The target was the HTH domain-containing protein from Clostridium.

Target sequence: MVSTNLHYADDILRENIQGLAKNYKIELNTLSKMLGVNYIWLKDFMDKKVHLNIHFFNRMHLGENYKSTDDSANAPNALWFSHVISMLYDGIDTISEDSRVKAIIDGLTMNYAMSYESIALYSSLSLNDVESFMTDTNSISFEKKYKLAVATLFLHYLLKKEPNYDFTKAEGND

Starting nanobody, numbered sequentially along the chain: EVQLVESGGGLVQAGGSLRLSCVASGISFSFYTRAWYRQPPGNERDWVATISPKFSIYADSVKGRFTVSRDNAKNTLYLQMNSLEPEDTATYYCWDFRFDIWGQGTLVTVSS

Here is the predicted structure of the unmutated complex.
Amino acid sequence: MVSTNLHYADDILRENIQGLAKNYKIELNTLSKMLGVNYIWLKDFMDKKVHLNIHFFNRMHLGENYKSTDDSANAPNALWFSHVISMLYDGIDTISEDSRVKAIIDGLTMNYAMSYESIALYSSLSLNDVESFMTDTNSISFEKKYKLAVATLFLHYLLKKEPNYDFTKAEGND
Amino acid sequence: EVQLVESGGGLVQAGGSLRLSCVASGISFSFYTRAWYRQPPGNERDWVATISPKFSIYADSVKGRFTVSRDNAKNTLYLQMNSLEPEDTATYYCWDFRFDIWGQGTLVTVSS
């Protein structure tokens, strides 16, 4: 029972990773750098020498006190790895452009306590424009959506701290 | 603020079924990874199931008996629990990956 559920998830993720190379030109070395995942572990995962440890889906253990039962020193957090690979492969086709902008705005408000008024000012939009977009994304024009997207992307980029060394910790989950 | 509210817990006989709900509010819901965890009385919180955009993964102890699903239009995550056993007695929590937030939990008690 354990091995069946674990192998199924592994095989889906391996197919997705192969698809990143085929469909998005993201080779394994590039993926390793993008995710901050050890290249040797990633190679061994693709070669089926190691498996995703499903027991590390417990968020409470993610950077603190958990141990991998397989290859713990180099293994990424299983929940995070599954999420990011799935989003890289399928996210662009399953998440609308408007929903992606809403997600950035949610991040700015939740992580930095930015107000919609501040976001509106950075976007050269009214407060009402931002409030309307968050309620119904089709309530504002594509021109306004573009302004909102570019400004919020700029804010997200600027405020996200450059990783000094290890980007795979909790920040990768945000 | 993002809030997660679990419901659907209660007392059930062994072999019975329950359906838990987790309603999210205050965010754009639906495409992010969500999970169910449970905390048996006097024990640590254990992972139960995770739903991602493409698949669902289950802890070995619940595979084949529990099913996680979601309704994006209602911002709701579900846990269908069948063939319940006394060992399933726990407070069940919904968890959001992106903001690392938890609901307050819903108690499930499975009697012999």

The structures here were computed, and every change in binding is a prediction rather than a measurement.

Carrying Phe31→Asp + Tyr32→Phe, the binder was predicted to attach less firmly than the starting design, which remained the reference. In the binder's CDR1, Phe31 had rested against the target's Met87, Ile95 and Ala103, and aspartate kept only Ile95. Position 32 traded the target's His83 for Ala103, and the salt bridge from binder Asp100 to target Arg59 disappeared. A charge probably suited that greasy patch poorly, though the mutant could not separate the two substitutions.

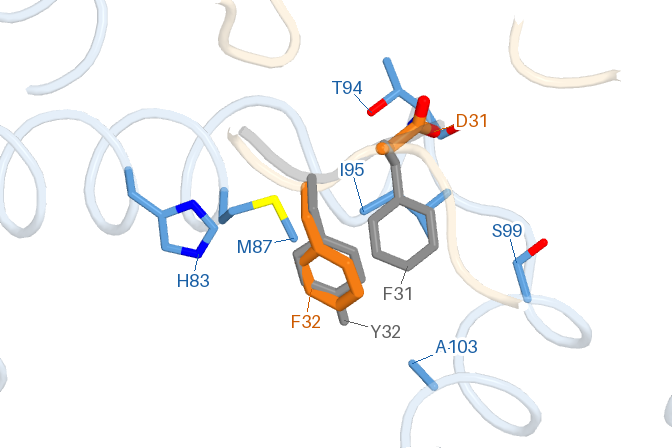
Phe31→Asp + Tyr32→Phe near target His83, Met87, Ile95 and Ala103, with old side chains in gray, new ones in orange and target residues in blue. Throughout, dashed lines are the polar contacts of just the one model drawn; some don't hold up in repeat predictions, and the text doesn't count them.

According to the model, Ser28→Ala + Ser30→Gly likely enhanced binding, and this CDR1 mutant became the reference. Alanine gave up serine's side-chain hydrogen bond to the target's Asp106, but kept the backbone bond and the contact with Lys102 while adding Ala103. Position 30 made no lasting contact in either form. A methyl group may have fitted better beside Ala103, or glycine may have let the loop settle.

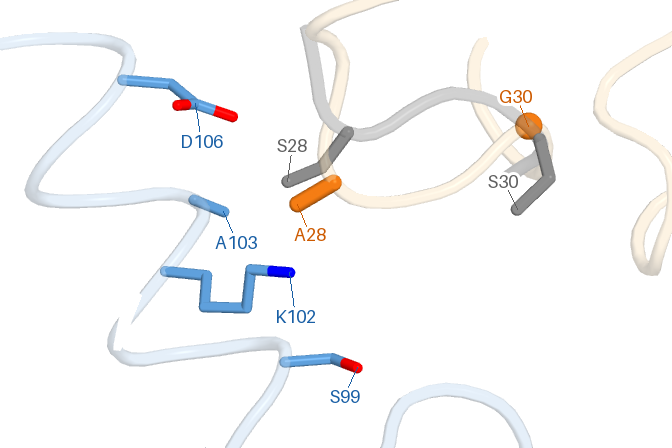
Ser28→Ala + Ser30→Gly beside target Ser99, Lys102, Ala103 and Asp106.

With Ala28→Gly + Thr33→Val, the binder was expected to bind less tightly, so neither was kept. Gly28 lost all of alanine's hold on the target's Lys102, Ala103 and Asp106. Further along CDR1, valine still touched the target's His83 and added Leu79, but threonine's hydrogen bonds to His83 were gone. Valine has nearly the same shape without the hydroxyl, so that polar link may have mattered, as may the lost anchor at 28.

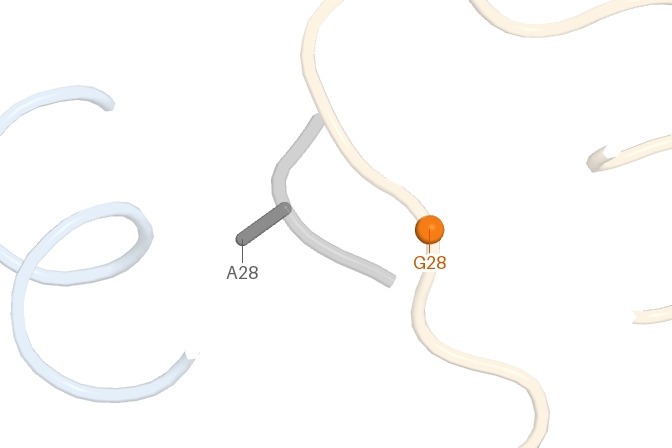
Ala28→Gly, with the old binder laid onto the new pose and no target residue close enough to draw.

Asp100→Phe was predicted to be strongly unfavorable for binding and was dropped. This CDR3 aspartate had formed a salt bridge with the target's Arg59 and lain against Tyr165. With phenylalanine, the model could not place the binder reliably, so there were no new contacts to interpret. Removing the arginine's charged partner was a plausible cause.

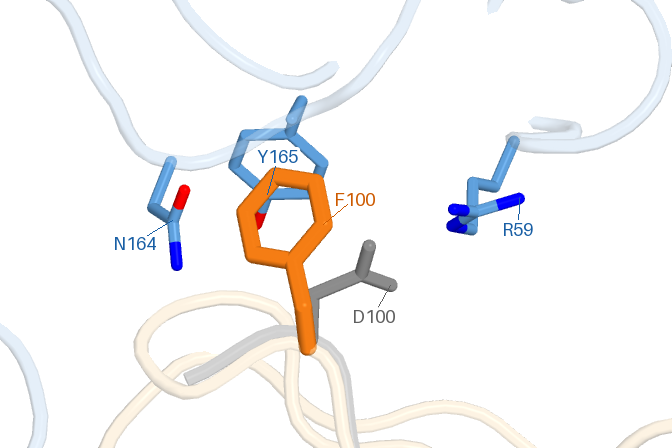
Asp100→Phe laid onto the earlier design's pose, near target Arg59, Asn164 and Tyr165.

Following Asp100→Tyr, computed affinity fell far below that of the reference, which stayed in place. Again no trustworthy pose emerged. Tyrosine can hydrogen bond, but it is as uncharged as phenylalanine and slightly larger. Together, the two mutants suggested that the site beside the target's Arg59 preferred a compact, negative side chain to a ring.

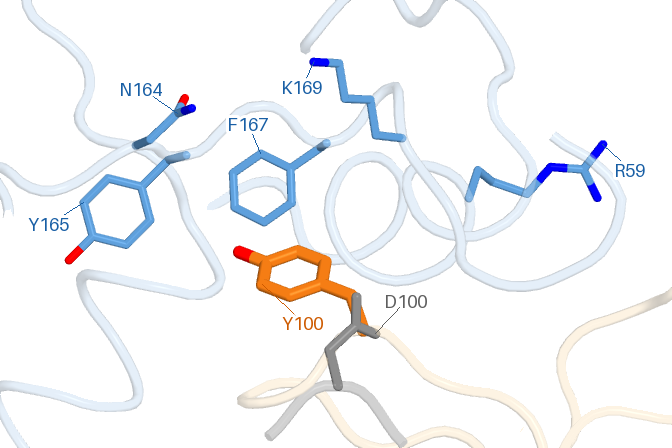
Asp100→Tyr near target Arg59, Asn164, Tyr165, Phe167 and Lys169.

The prediction for Ser52→Phe was that binding went up, making it the new reference. In CDR2, serine had only grazed the target's Ser86, whereas phenylalanine lay against Leu79, Ser82, His83 and Ser86 along one helix. The pose shifted too: binder Tyr32 reached the target's Thr94 and Ile95, while binder Ala28 and Phe29 lost some contacts. As a lone substitution, this one could take the credit, probably because the ring filled space that serine had left empty.

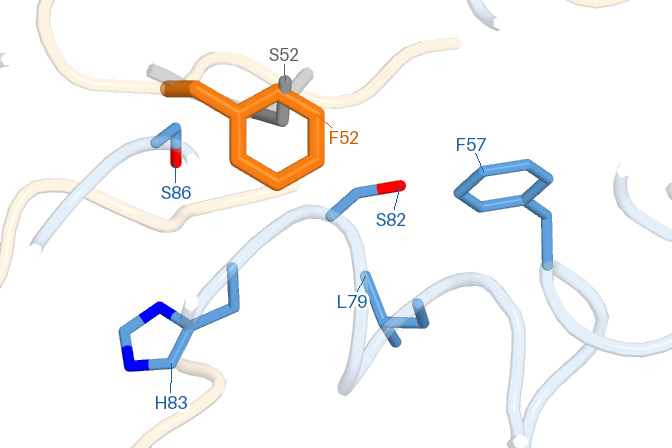
Ser52→Phe with target Phe57, Leu79, Ser82, His83 and Ser86.

Carrying Phe31→Gly + Ser56→Thr, the binder was modelled as attaching more firmly, and both were carried forward. Phe31, which by then sat against the target's His83, gave way to a glycine that just brushed Met87 and Ile95. Its CDR1 neighbor Tyr32 picked up the target's Met87 and Ala103 while letting go of Thr94. In CDR2, position 56 remained on the fringe of the target's Tyr8. Removing a ring may have made room for Tyr32, although the contacts did not clearly explain the gain.

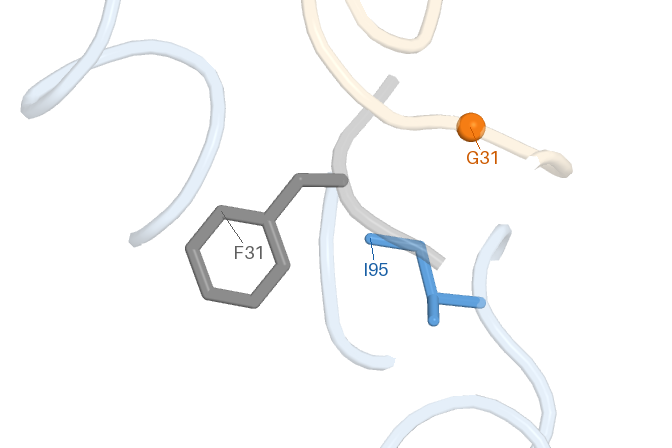
Phe31→Gly near target Ile95, with the old binder laid onto the new pose.

From what the model said, Phe29→Gln + Phe97→Trp + Arg98→Asn likely strengthened binding, and the triple mutant took over as the reference. In CDR1, Phe29 had lacked a stable contact, while Gln29 bonded through its backbone to the target's Ser99. Binder Gly31 also gained a backbone-to-backbone hydrogen bond with target Thr94.

In CDR3, Trp97 kept phenylalanine's contacts with the target's Leu79 and His83, added Trp80 and Phe167, and hydrogen bonded to His83. Asn98 sat clear of the target, giving up arginine's bond to the backbone of Ala103. Tryptophan's broad ring and NH group seemed well matched to this aromatic site, but the gain belonged to all three substitutions together.

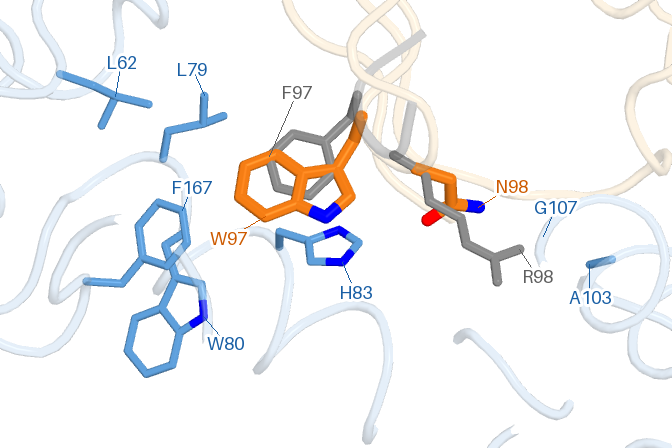
Phe97→Trp and Arg98→Asn near target Leu79, Trp80, His83, Ala103 and Phe167.

With Phe52→Asp, the binder was expected to bind far less tightly, and phenylalanine stayed. The ring had been touching the target's Phe57, Leu79, Ser82, His83 and Ser86, and without it the model found no convincing arrangement of the complex. Aspartate presumably left the space unfilled while bringing a charge into partly hydrophobic surroundings.

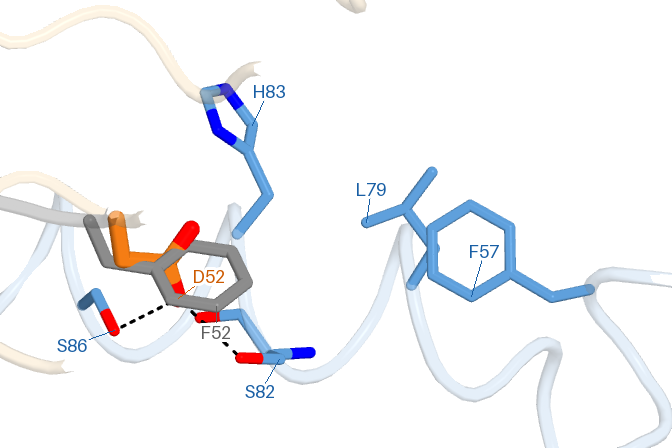
Phe52→Asp with target Phe57, Leu79, Ser82, His83 and Ser86.

Ile57→Val was about neutral for predicted binding, so the reference kept isoleucine. This CDR2 residue had touched the target's Tyr8, Ala9 and Phe57, and valine, one carbon shorter, reached only Phe57. The contacts with Tyr8 and Ala9 apparently counted for little, or were offset by a new one between binder Lys63 and target Asn5.

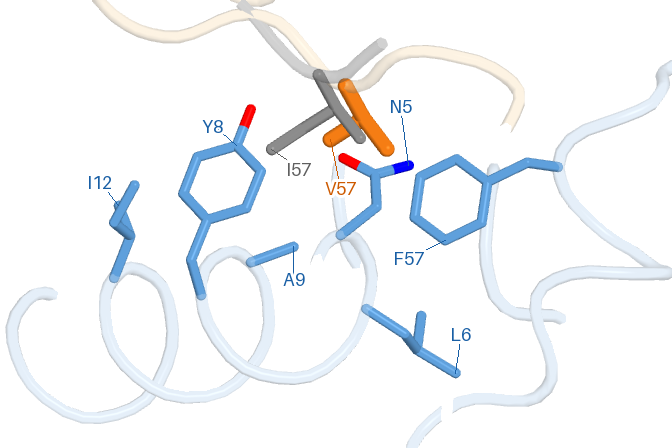
Ile57→Val near target Asn5, Tyr8, Ala9, Ile12 and Phe57.

After Gly30→Lys + Phe99→Val, predicted affinity decreased sharply, and the mutant was set aside. In CDR3, Phe99 had covered the target's Asp106, Gly107 and Met110, but valine missed Gly107. A glycine in a helix leaves a shallow hollow that a flat ring can cover well. In CDR1, Gly30 had skimmed the target's Thr94 and Ile95, while Lys30 bonded through its backbone to Ser99. Binder Gln29 lost its own bond to that serine, and Ala28 lost some packing. Either the smaller side chain at 99 or the rearranged loop could have been responsible.

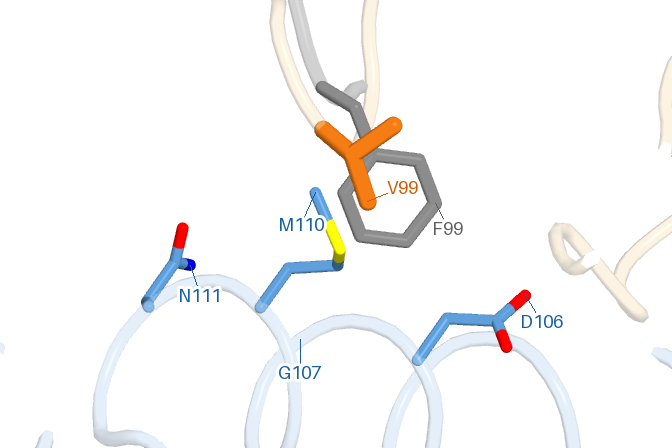
Phe99→Val beside target Asp106, Gly107, Met110 and Asn111.

For Tyr32→Phe + Trp97→Pro, the model's call was that binding went steeply down, leaving the reference unchanged. Phe32 stayed on the target's Met87 and Ile95 and added Ala103, but lacked the hydroxyl that had bonded to the backbone of Ser99. Pro97 retained only a faint touch on the target's Leu79, losing Trp80, His83 and Phe167. Emptying that site and constraining the CDR3 backbone looked like the larger cost, though neither substitution was tested alone.

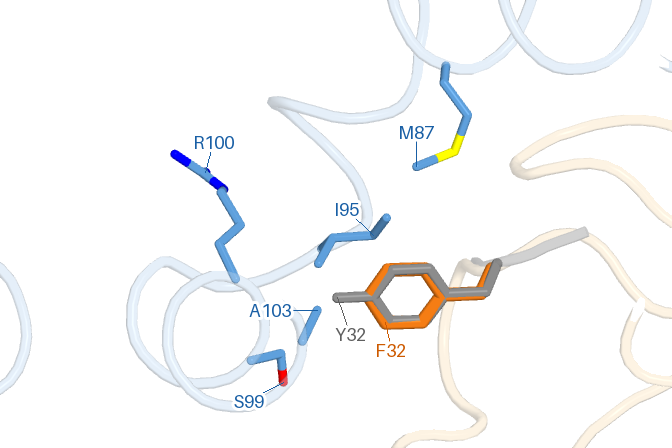
Tyr32→Phe among target Met87, Ile95, Ser99, Arg100 and Ala103.

Carrying Tyr32→Ile + Thr56→Ile + Ile57→Trp, the binder was predicted to attach much less firmly, and none of the three was kept. Ile32 preserved the packing on the target's Met87 and Ile95 but could not bond to Ser99. Position 56 still hardly reached the target's Tyr8. Trp57 kept the target's Ala9 and Phe57 and exchanged Tyr8 for Leu52. The missing hydroxyl or the added bulk in CDR2 may have hurt, but these modest contact changes did not account for so large a drop.

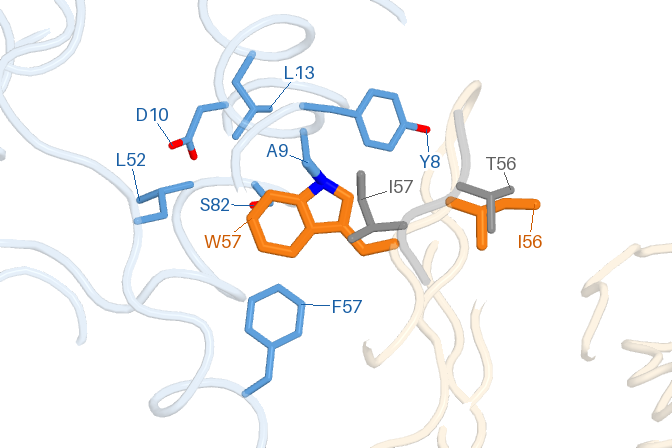
Ile57→Trp and Thr56→Ile near target Tyr8, Ala9, Leu13, Leu52 and Phe57.

The model indicated that Ala28→His + Tyr32→Trp + Phe99→Leu likely diminished binding, so the reference stood. His28 gained a side-chain hydrogen bond to the target's Asp106 but lost Ser99 and Lys102. Trp32 added the target's Arg100 and Ala103, and bonded to the side chain of Ser99 instead of its backbone. Leu99, like valine before it, failed to cover the target's Gly107. The new contacts brought no net benefit, perhaps because CDR1 had grown crowded or because the flat ring at 99 was missed.

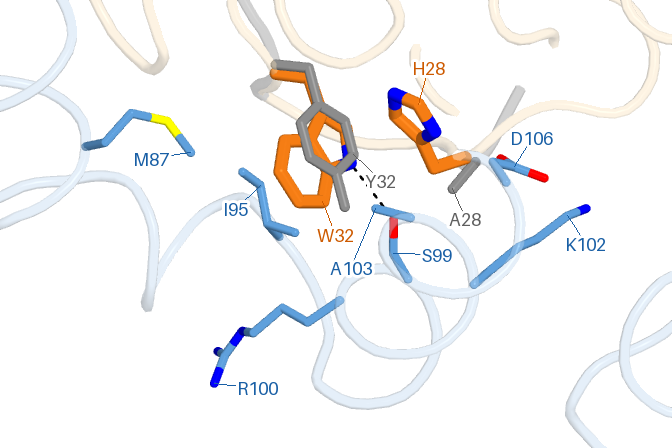
Tyr32→Trp and Ala28→His near target Met87, Ile95, Ser99, Arg100, Ala103 and Asp106.

With Gly30→Phe, the binder was expected to bind less tightly, and glycine was retained. The ring reached the target's Ala103, where glycine had made only glancing contact with Thr94 and Ile95. However, binder Ala28 came away from the target's Ser99 and Ala103, and Gln29 lost its backbone bond to Ser99. The same losses had accompanied Lys30, suggesting that a large side chain here disturbed the loop, although they also appeared in some mutants that kept Gly30.

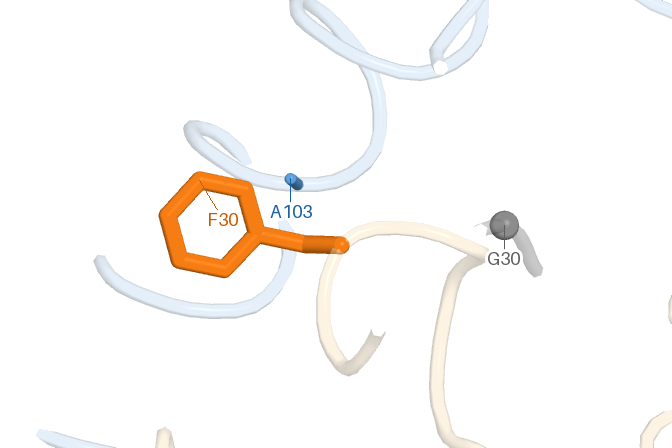
Gly30→Phe near target Ala103, with the old binder laid onto the new pose.

Ala28→Ser + Trp97→Phe, which restored two starting residues, was computed to be unfavorable for binding and was not adopted. Ser28 kept the backbone bond to the target's Asp106 but none of alanine's packing. Phe97 touched the same target residues as tryptophan, yet could not hydrogen bond to His83. Binder Gln29, Gly31 and Tyr32 also lost their bonds to the target's Ser99 and Thr94. This supported Ala28 and Trp97 as a pair without showing which mattered more.

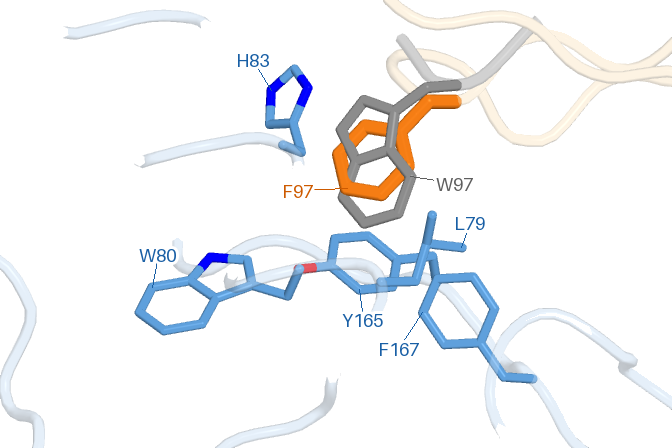
Trp97→Phe with target Leu79, Trp80, His83, Tyr165 and Phe167.

Following Phe52→Leu + Ile57→Leu, modelled affinity decreased relative to the reference, and both were discarded. Leu52 held on to the target's Ser82, His83 and Ser86 but fell short of Phe57 and Leu79. Leu57 lost the target's Tyr8, a contact that valine had shed without evident cost. That made position 52 the likelier cause, suggesting that the site needed the reach of a ring as well as a hydrophobic surface.

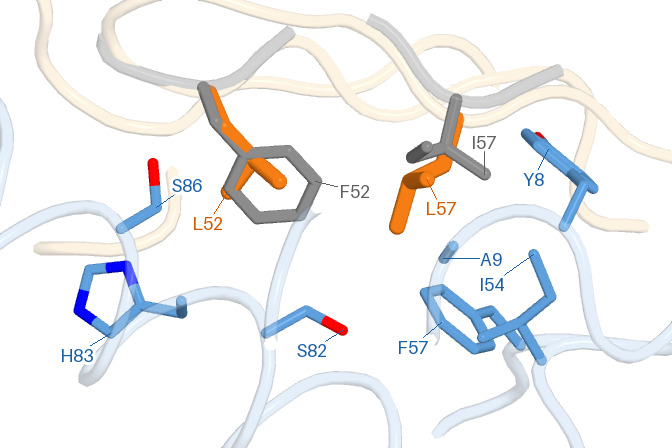
Phe52→Leu + Ile57→Leu near target Tyr8, Ala9, Phe57, Ser82, His83 and Ser86.

The best design overall combined Ser28→Ala, Phe29→Gln, Ser30→Gly, Phe31→Gly, Ser52→Phe, Ser56→Thr, Phe97→Trp and Arg98→Asn. It was predicted to bind far better than the starting nanobody, with a confidently modelled interface.

Final sequence: EVQLVESGGGLVQAGGSLRLSCVASGIAQGGYTRAWYRQPPGNERDWVATIFPKFTIYADSVKGRFTVSRDNAKNTLYLQMNSLEPEDTATYYCWDWNFDIWGQGTLVTVSS

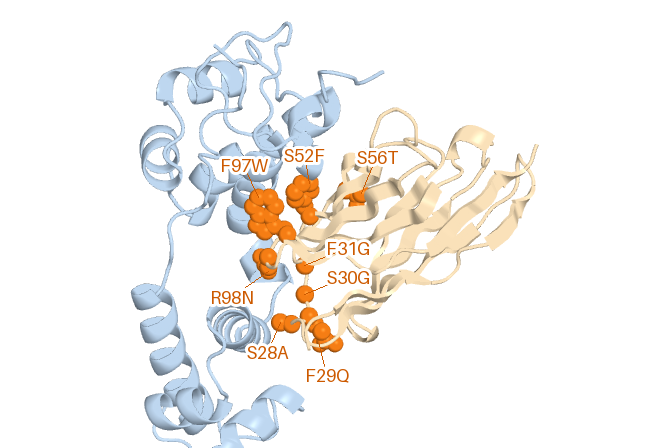
The whole final complex, with the target in pale blue, the binder in pale orange and side chains that differ from the start as orange spheres.

Against this target, the predictions favored aromatic rings around the helix bearing Leu79 and His83, and a negative charge facing Arg59. The clearest evidence, from single substitutions, was for the binder's Phe52 and Asp100. Combined mutants also pointed to Trp97, which both packed and bonded to the target's His83, and to Phe99 lying over the target's Gly107 and Met110.

In CDR1, the predictions favored small residues and well-placed hydroxyls: Ala28 by the target's Lys102 and Ala103, glycines at 30 and 31, Tyr32 bonding to the target's Ser99, and Thr33 bonding to its His83. Most of that support came from grouped substitutions. Binder position 57 accepted either isoleucine or valine. The changes to avoid were a charge at 52, a ring at 100 and bulk at 30, and probably also smaller side chains at 52, 97 or 99 and the loss of either CDR1 hydroxyl.